The target is an HTH arsR-type domain-containing protein from Caldisericota, and the sequence used may be a single domain of it.

Target sequence: MKEAKEVFNVLSSELSIRILRLVVGRGEPVCVCEFATALERPSYEISKSLKQLRKISFLCSKRRGKYNYYSVQKINDAAKAVVFDVVAKLKDEIFKEDLNRFVKEVCSVKKR

The site is largely helical. It combines a nonpolar surface, including the target's Phe8, Leu11, Ile17, Ala79, Val82, Val86 and Leu90, with charged residues such as Lys5, Glu14, Arg18 and Asp92. All structures and outcomes here come from prediction, and no affinity has been measured.

The starting design is a 65-residue minibinder: GEEEEEEIIEILEEMARALRGLEMVPRFSEETRRRIAEAMRRLREKFYRENPELYEEAMRRIEEQ

Folding the sequences together gives this model.
């Protein structure tokens, strides 16, 4: 399976897991700068992780104006779908904190 | 052949490194690390079923590191 090692690399990456959980918890597309604000990580690290997540088809991107927005993609591979479901159900406080930070720092600013 | 065998061994070695690296993610709870590790092990078992003759050699090589 050609994607197996890339899936393992994603699963061992704190940042990649936090990106996935945030998108799942958010329920709407997110761009790089919004990830960077919510996760408190530099945009270049976010972009690198998003590239890996697109490569394994966990996320897709769509351009909206000046920015690319990332959302969950339908997963047709049964083994990858099981992996994604495990990540989607993780409940650590860091994932809750990330989503809260998104709401407070990103959504509040945009709604002004 | 030898090239395909070496590629599979490298993939299995990367999987082993990823499992060890997961143990070192301090922000995740032990429950989260356990759930992710279990998902990784199940995915790895799928690949073992696809390459059973190489499994013992790959595991022996990984243990020697």
């Amino acid at each position: 399976m050609k994607e197996a090692k890339e899936v393992f690399n994603v699963l061992s990456s704190e940042l990649s897991i936090r990106i996935l959980r945030l998108v799942v918890g958010r329920g709407e597309p997110v761009c790089v700068c919004e990830f960077a604000t919510a996760l408190e990580r530099p945009s270049y690290e976010i972009s690198k992780s998003l590239k890996q997540l697109r490569k394994i088809s966990f996320l897709c991107s769509k351009r909206r104006g000046k920015y690319n927005y990332y959302s969950v993609q339908k997963i047709n591979d049964a083994a990858k779908a099981v992996v994604f479901d495990v990540v989607a159900k993780l409940k650590d406080e860091i994932f809750k904190e990330d989503l809260n930070r998104f709401v407070k720092e990103v959504c509040s600013v945009k709604k002004r | 052949g030898e090239e395909e065998e070496e590629e599979i061994i490298e993939i299995l070695e990367e999987m082993a490194r990823a499992l060890r690296g997961l143990e070192m993610v301090p922000r995740f709870s032990e429950e989260t690390r356990r759930r992710i590790a279990e998902a990784m092990r199940r995915l790895r078992e799928k690949f073992y079923r696809e390459n059973p003759e190489l499994y013992e050699e790959a595991m022996r090589r990984i243990e020697e590191q």

Its first helix sets Met15 and Ala18 against the target's Phe8. In the following loop, Arg27 forms a salt bridge with the target's Glu14, and Ser29 hydrogen-bonds to the target's Asp92. The second helix lays Ile36, Ala39, Met40, Leu43 and Phe47 along the nonpolar surface. Every mutation is in the binder, and each mutant is compared with the working design, the best so far.

The first mutant, Met15→Tyr, Phe28→Leu, Thr32→Ile and Arg35→Glu, is a poorer predicted binder. Tyr15 still meets the target's Phe8, but the smaller Leu28 loses the target's Glu14 and Ile17, keeping only Phe95. Ile32 has no hydroxyl to bond with the target's Asp92, and Glu35 hardly reaches the target's Leu90. Any of these losses could contribute.

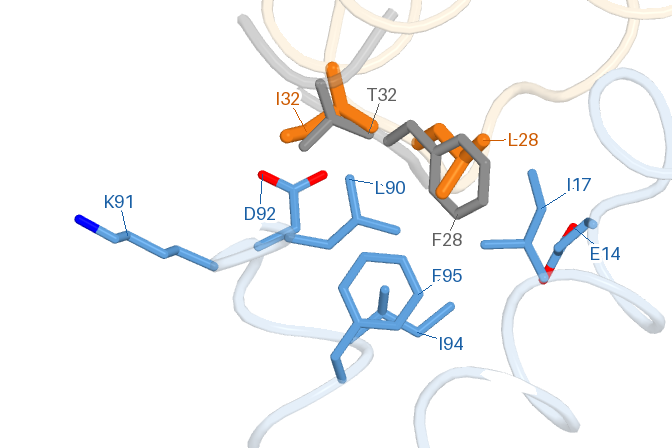
Phe28→Leu and Thr32→Ile near the target's Glu14, Ile17, Asp92 and Phe95, with old side chains in gray, new ones in orange and target residues in blue. Dashes in these pictures mark polar contacts in a single prediction; the text follows the consensus of the predictions, so the two can differ.

Ile36→Val leaves predicted affinity about the same. The shorter side chain on the second helix keeps the target's Leu11 and Leu90 and adds Ile17, so either branched hydrocarbon seems to serve. The working design keeps Ile36.

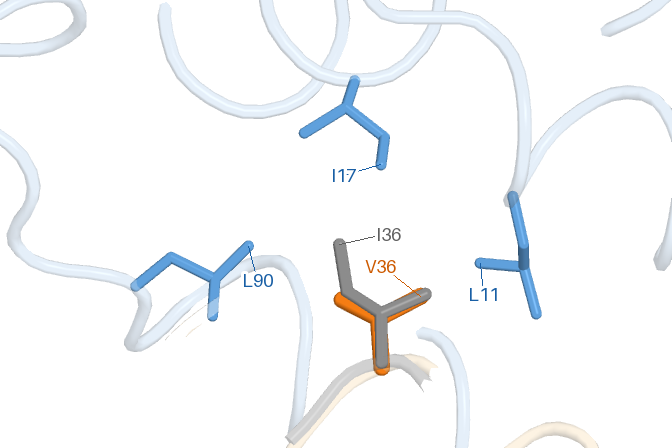
Ile36→Val with the target's Leu11, Ile17 and Leu90.

With Leu22→Tyr, Ala39→Ser, Leu43→Phe and Phe47→Leu, predicted affinity is far lower. The mutant cannot be placed reliably on the target, so its contacts are unknown. Ala39 and Leu43 ordinarily face the target's Val86 and Phe8, where a hydroxyl or a bulky ring might fit badly, but no one mutation can be blamed.

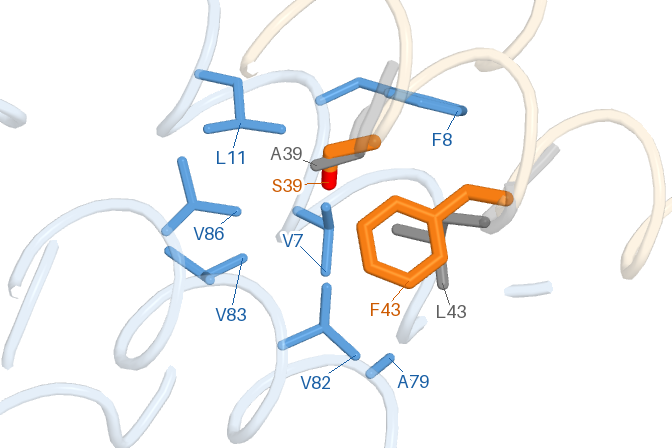
Leu43→Phe and Ala39→Ser with the target's Val7, Phe8, Val82 and Val86.

Leu43→Glu makes a poorer predicted binder. Leucine rests against the target's Val7 and Phe8, whereas glutamate meets Phe8 and Val82, and the binder's Lys46 loses the target's Ala79. The likely cost is taking a carboxylate out of water and putting it among nonpolar side chains.

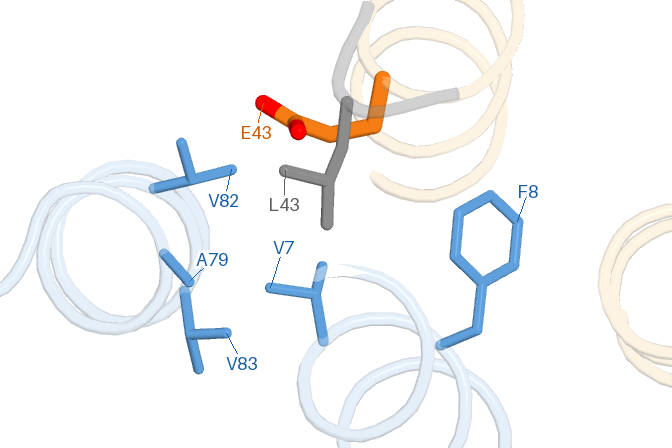
Leu43→Glu among the target's Val7, Phe8, Ala79 and Val82.

Ala18→Ile also lowers predicted affinity. The larger side chain on the first helix keeps the target's Phe8 and reaches Ser12, but along the second helix Thr32, Ile36 and Lys46 each lose some packing. This suggests that extra bulk here shifts how the whole binder sits.

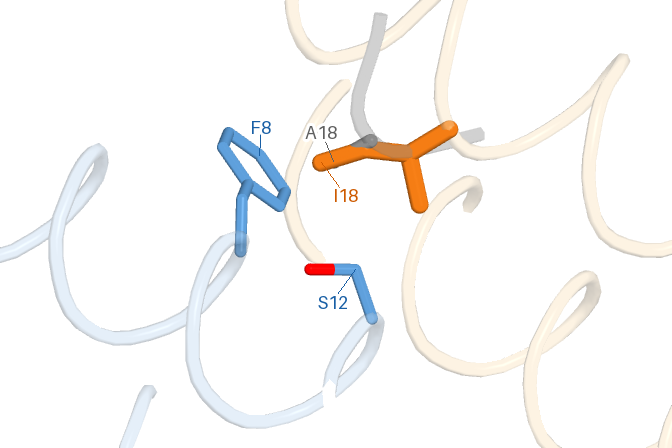
Ala18→Ile beside the target's Phe8 and Ser12.

Combining Ala18→Leu, Phe28→Lys, Ala39→Ser and Phe47→Trp gives a far poorer predicted binder, with no dependable model of the complex. Position 18 is enlarged again, and a charged chain replaces the loop ring that lay against the target's Ile17 and Phe95. Both are plausible causes, though neither is isolated.

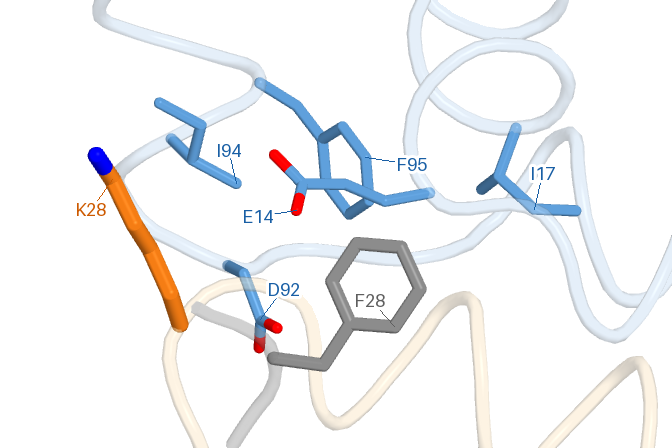
Phe28→Lys near the target's Glu14, Ile17 and Phe95, with the mutant laid onto the working design's pose.

For Leu22→Gln, Arg35→Lys, Ala39→Val and Leu43→Val, predicted affinity is lower. Val39 adds the target's Leu11 and Val82 to Val86, and Val43 trades the target's Val7 for Ala4. However, Lys35 only brushes the target, Gln22 makes no lasting contact, and Ile36 loses the target's Leu90. Weaker packing around that leucine may outweigh the gains.

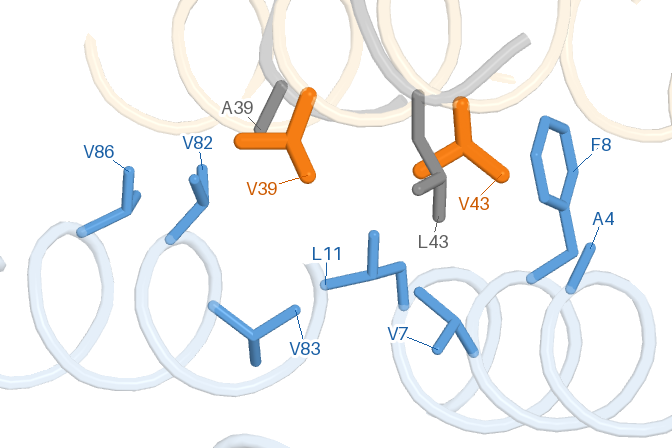
Leu43→Val and Ala39→Val with the target's Ala4, Phe8, Leu11, Val82 and Val86.

The mutant carrying Glu14→Asp, Met15→Asn, Met40→Tyr and Leu43→Trp is a poorer predicted binder. Asp14 settles against the target's Lys5, Asn15 and Tyr40 keep their predecessors' partners, and Trp43 spans the target's Ala4, Phe8 and Ala79. Meanwhile Ile36 and Lys46 lose packing. The large rings may hold the second helix away, or the polar asparagine may suit the target's Phe8 poorly.

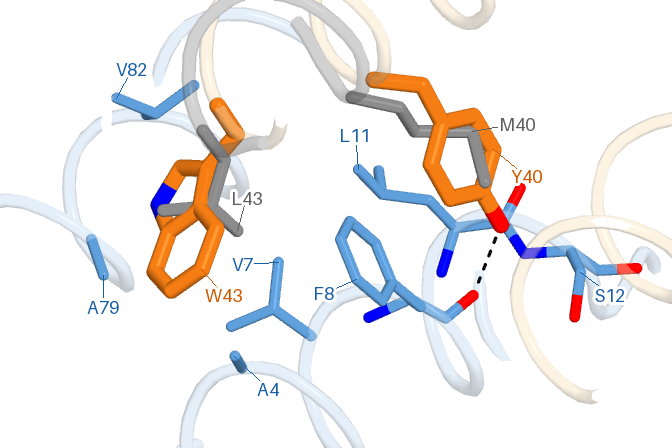
Leu43→Trp and Met40→Tyr with the target's Ala4, Phe8, Leu11 and Ala79.

Ser29→Asn, Arg35→Ala, Ile36→Met and Ala39→Arg together bring predicted affinity far down, and no convincing bound arrangement emerges. The set replaces the serine that bonds to the target's Asp92, shortens a side chain resting on the target's Leu90, and puts a long charged one where alanine faced the target's Val86. Their separate effects are unknown.

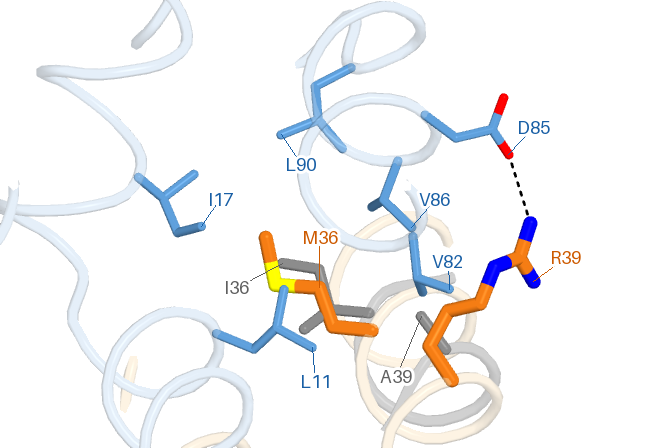
Ile36→Met and Ala39→Arg with the target's Leu11, Val82, Val86 and Leu90.

Ile11→Tyr, Ala18→Ile, Arg27→Asn and Thr32→Val yield a far poorer predicted binder whose position on the target is uncertain. Ile18 is already unfavorable alone. In addition, asparagine cannot make the salt bridge to the target's Glu14, and valine cannot make threonine's hydrogen bond to the target's Asp92, which may deepen the loss.

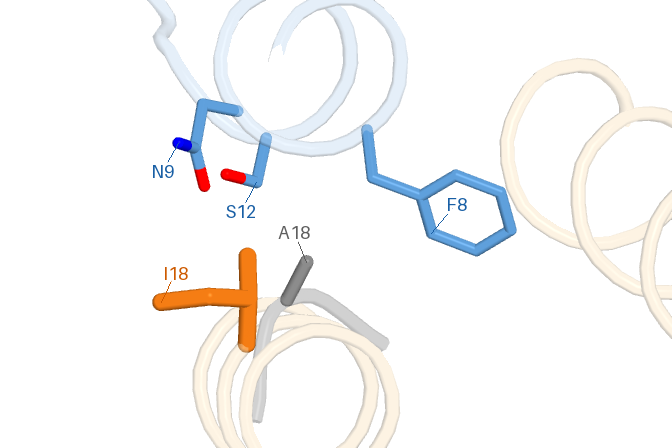
Ala18→Ile near the target's Phe8, Asn9 and Ser12, with the mutant superposed on the working design's pose.

Predicted affinity is far lower with Ala18→Glu, Ile36→Ala, Leu43→Ile and Phe47→Trp, and again there is no trustworthy complex to inspect. A charge beside the target's Phe8 and a gap over the target's Leu11 are possible explanations, but the result cannot be divided among the mutations.

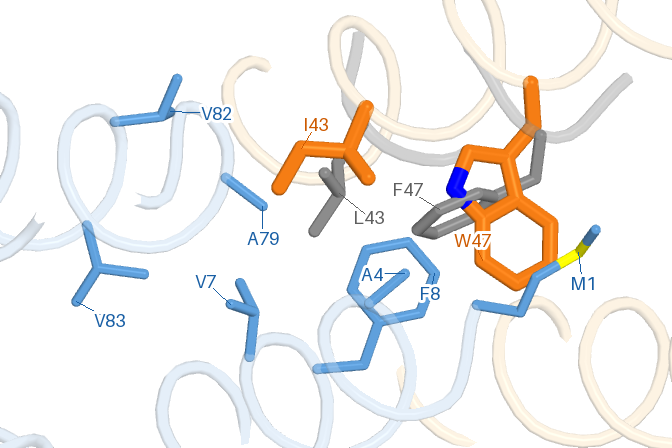
Leu43→Ile and Phe47→Trp with the target's Met1, Ala4, Val7, Phe8 and Ala79.

Leu43→Ile on its own is a better predicted binder. Isoleucine keeps the target's Phe8 and exchanges Val7 for Ala79, and the binder's Arg42 now meets the target's Val82, although Thr32 and Ile36 lose some packing. The two isomers differ in branching, so the gain probably comes from shape. A favorable mutation can evidently be hidden in an unfavorable set. Ile43 enters the working design.

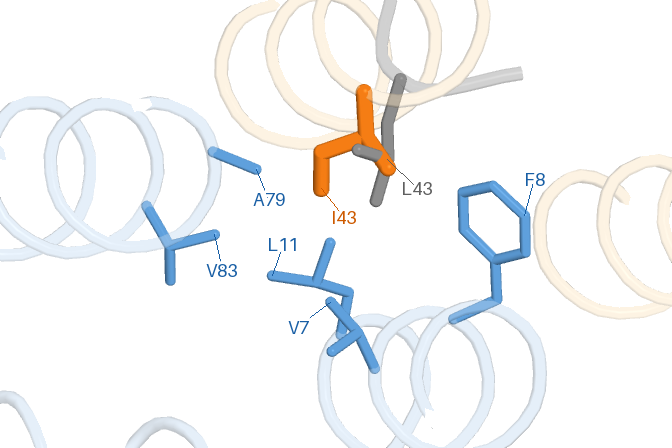
Leu43→Ile with the target's Val7, Phe8, Leu11 and Ala79.

Glu7→Phe, Arg27→Glu, Ala39→Asp and Phe47→Tyr make a far poorer predicted binder. Phe7 and Tyr47 both touch the target's Met1. Glu27, however, turns the salt bridge with the target's Glu14 into a meeting of negative charges, and Asp39 presses a carboxylate against the target's Val82 and Val86. These misplaced acids are the likeliest causes.

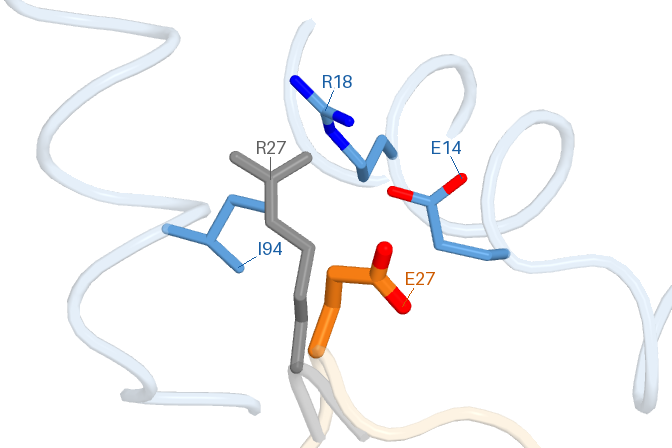
Arg27→Glu near the target's Glu14, Arg18 and Ile94.

With Glu4→Arg, Met15→Leu, Met40→Arg and Ile43→Val, predicted affinity falls steeply. Arg4 finds no stable partner, while Leu15 and Val43 stay on the target's Phe8. Arg40 gains a hydrogen bond to the target's Ser12 but gives up Phe8. That bond may be poor compensation for lost packing and a charge beside the target's Leu11.

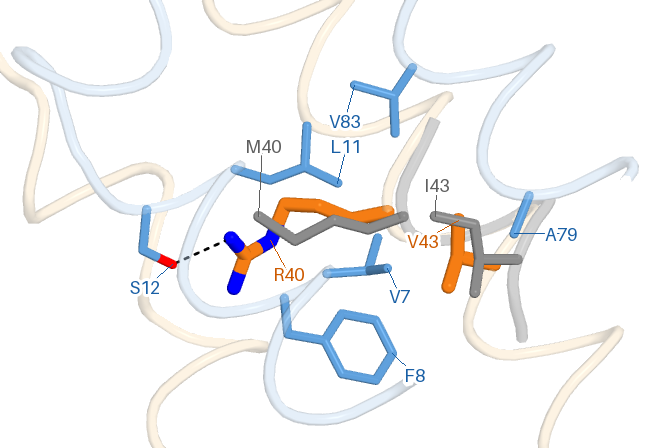
Ile43→Val and Met40→Arg with the target's Phe8, Leu11, Ser12 and Ala79.

The mutant with Val25→Met, Lys46→Met, Phe47→Leu and Tyr55→Phe has higher predicted affinity. In the loop, Met25 reaches past the target's Glu14 to Ser12 and Ser13, and nearby Phe28 gains the target's Arg18 and Ile94. Where Lys46 only grazed the surface, Met46 lies on the target's Ala78, Ala79 and Val82. Leu47 adds the target's Ala4 to Met1, and Phe55, on the third helix, stays clear of the interface. Broader packing probably explains the gain, though no single mutation can claim it. All four are carried forward.

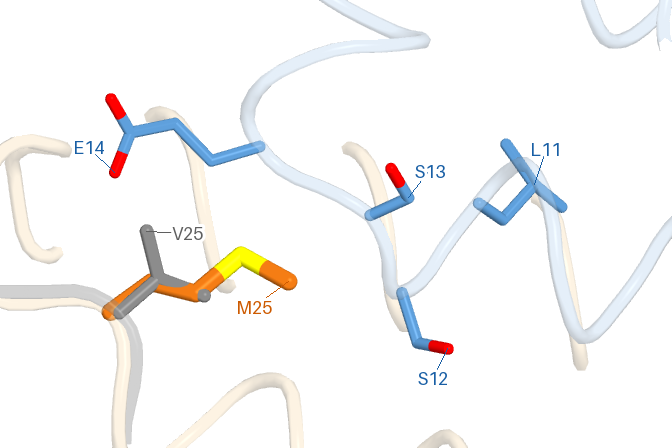
Val25→Met with the target's Leu11, Ser12, Ser13 and Glu14.

Arg42→Gln leaves predicted affinity essentially unchanged. Both side chains lean on the target's Val82, suggesting that the charge matters little here. Arg42 stays.

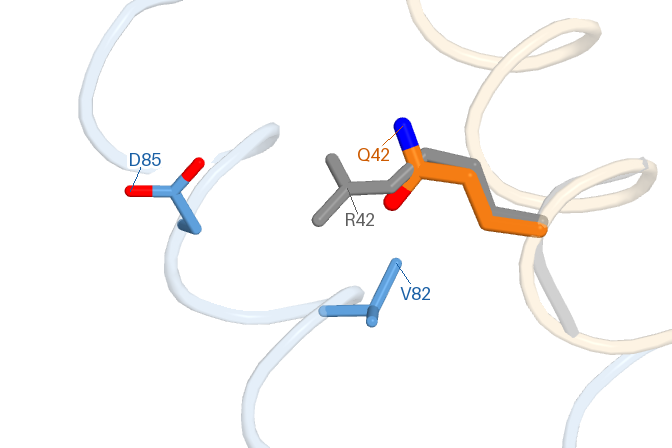
Arg42→Gln near the target's Val82 and Asp85.

Ala18→Met is a far poorer predicted binder. Methionine touches the target's Asn9 and Ser12 as well as Phe8, so the contacts alone do not explain the drop. Taken with the isoleucine result, it suggests that the first helix passes too close to the target here to accommodate a large side chain.

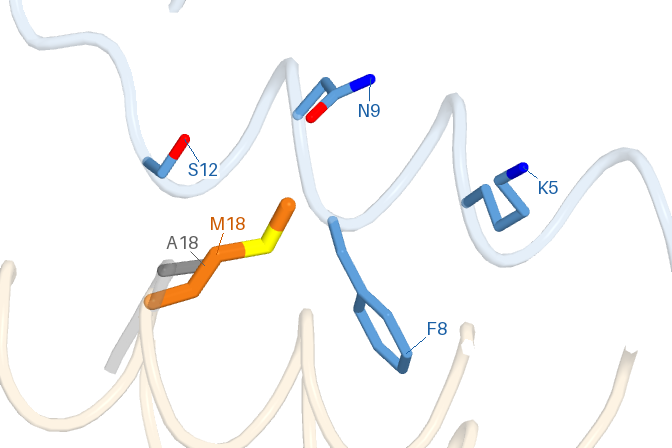
Ala18→Met with the target's Lys5, Phe8, Asn9 and Ser12.

Ile11→Val, Glu14→Val, Met15→Tyr and Leu22→Val, all on the first helix, raise predicted affinity. Val11 keeps the target's Ala4, Lys5 and Phe8, Val14 keeps Lys5, and Tyr15 keeps Phe8. Val22 rests on the target's Ser12, whereas leucine hardly touched the surface. The binder's Ile8 also gains the target's Met1, and Leu47 gains the target's Phe8. Smaller side chains may let the helix seat more closely, but the contributions are not separated, and Tyr15 also appeared in a poorer predicted binder. All four join the working design.

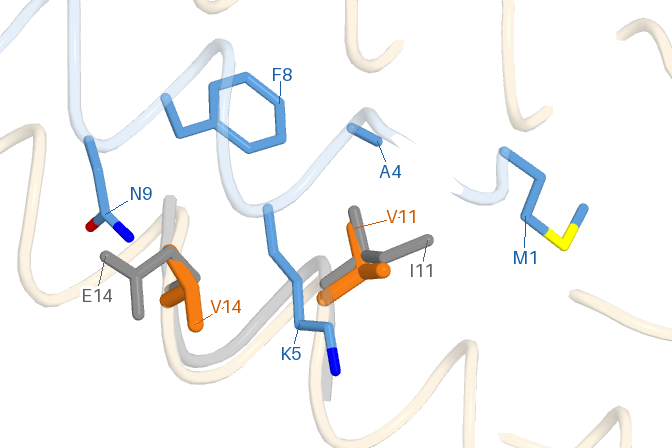
Ile11→Val and Glu14→Val with the target's Ala4, Lys5, Phe8 and Asn9.

This last working design is the best overall. It is a far better predicted binder than the start, and its interface is modelled with confidence.

Final sequence: GEEEEEEIIEVLEVYARALRGVEMMPRFSEETRRRIAEAMRRIREMLYRENPELFEEAMRRIEEQ

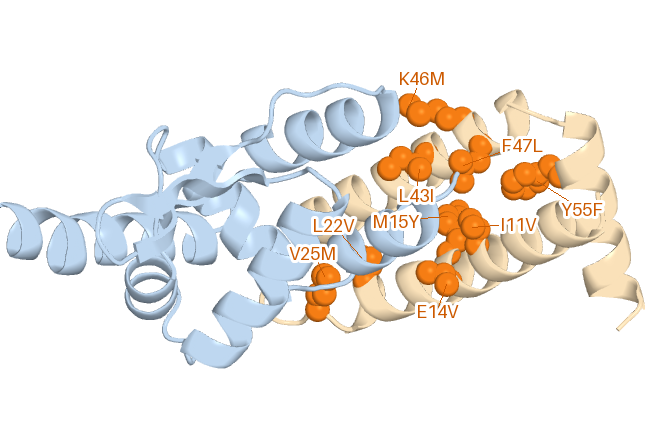
The whole final complex, with the target in pale blue, the binder in pale orange and side chains that differ from the start as orange spheres.

The predictions favor a binder that surrounds the target's Phe8 with well-fitted, largely nonpolar side chains, here at positions 11, 15, 18, 40, 43 and 47. The clearest evidence comes from single mutations: position 18 does best as a small alanine, and position 43 prefers isoleucine to leucine and leucine to glutamate. Along the rest of the second helix, the favored pattern is isoleucine or valine at 36, alanine at 39 and methionine at 46, covering the target's Leu11, Val86 and Val82 respectively. Position 42 accepts arginine or glutamine. Met25, Met46, Leu47, Tyr15 and the valines at 11, 14 and 22 are supported only as members of groups.

The best predicted binders also keep Arg27 opposite the target's Glu14, an aromatic ring at 28 against the target's Ile17 and Phe95, and hydroxyls at 29 and 32 for the target's Asp92, although these too were changed only in combination. The predictions argue against bulk at 18 and an acid at 43 and, less directly, against an acid at 27, charges at 39 or 40, and large rings at 43. Touching more of the target does not by itself raise predicted affinity; the side chain's shape and polarity have to suit the surface it meets.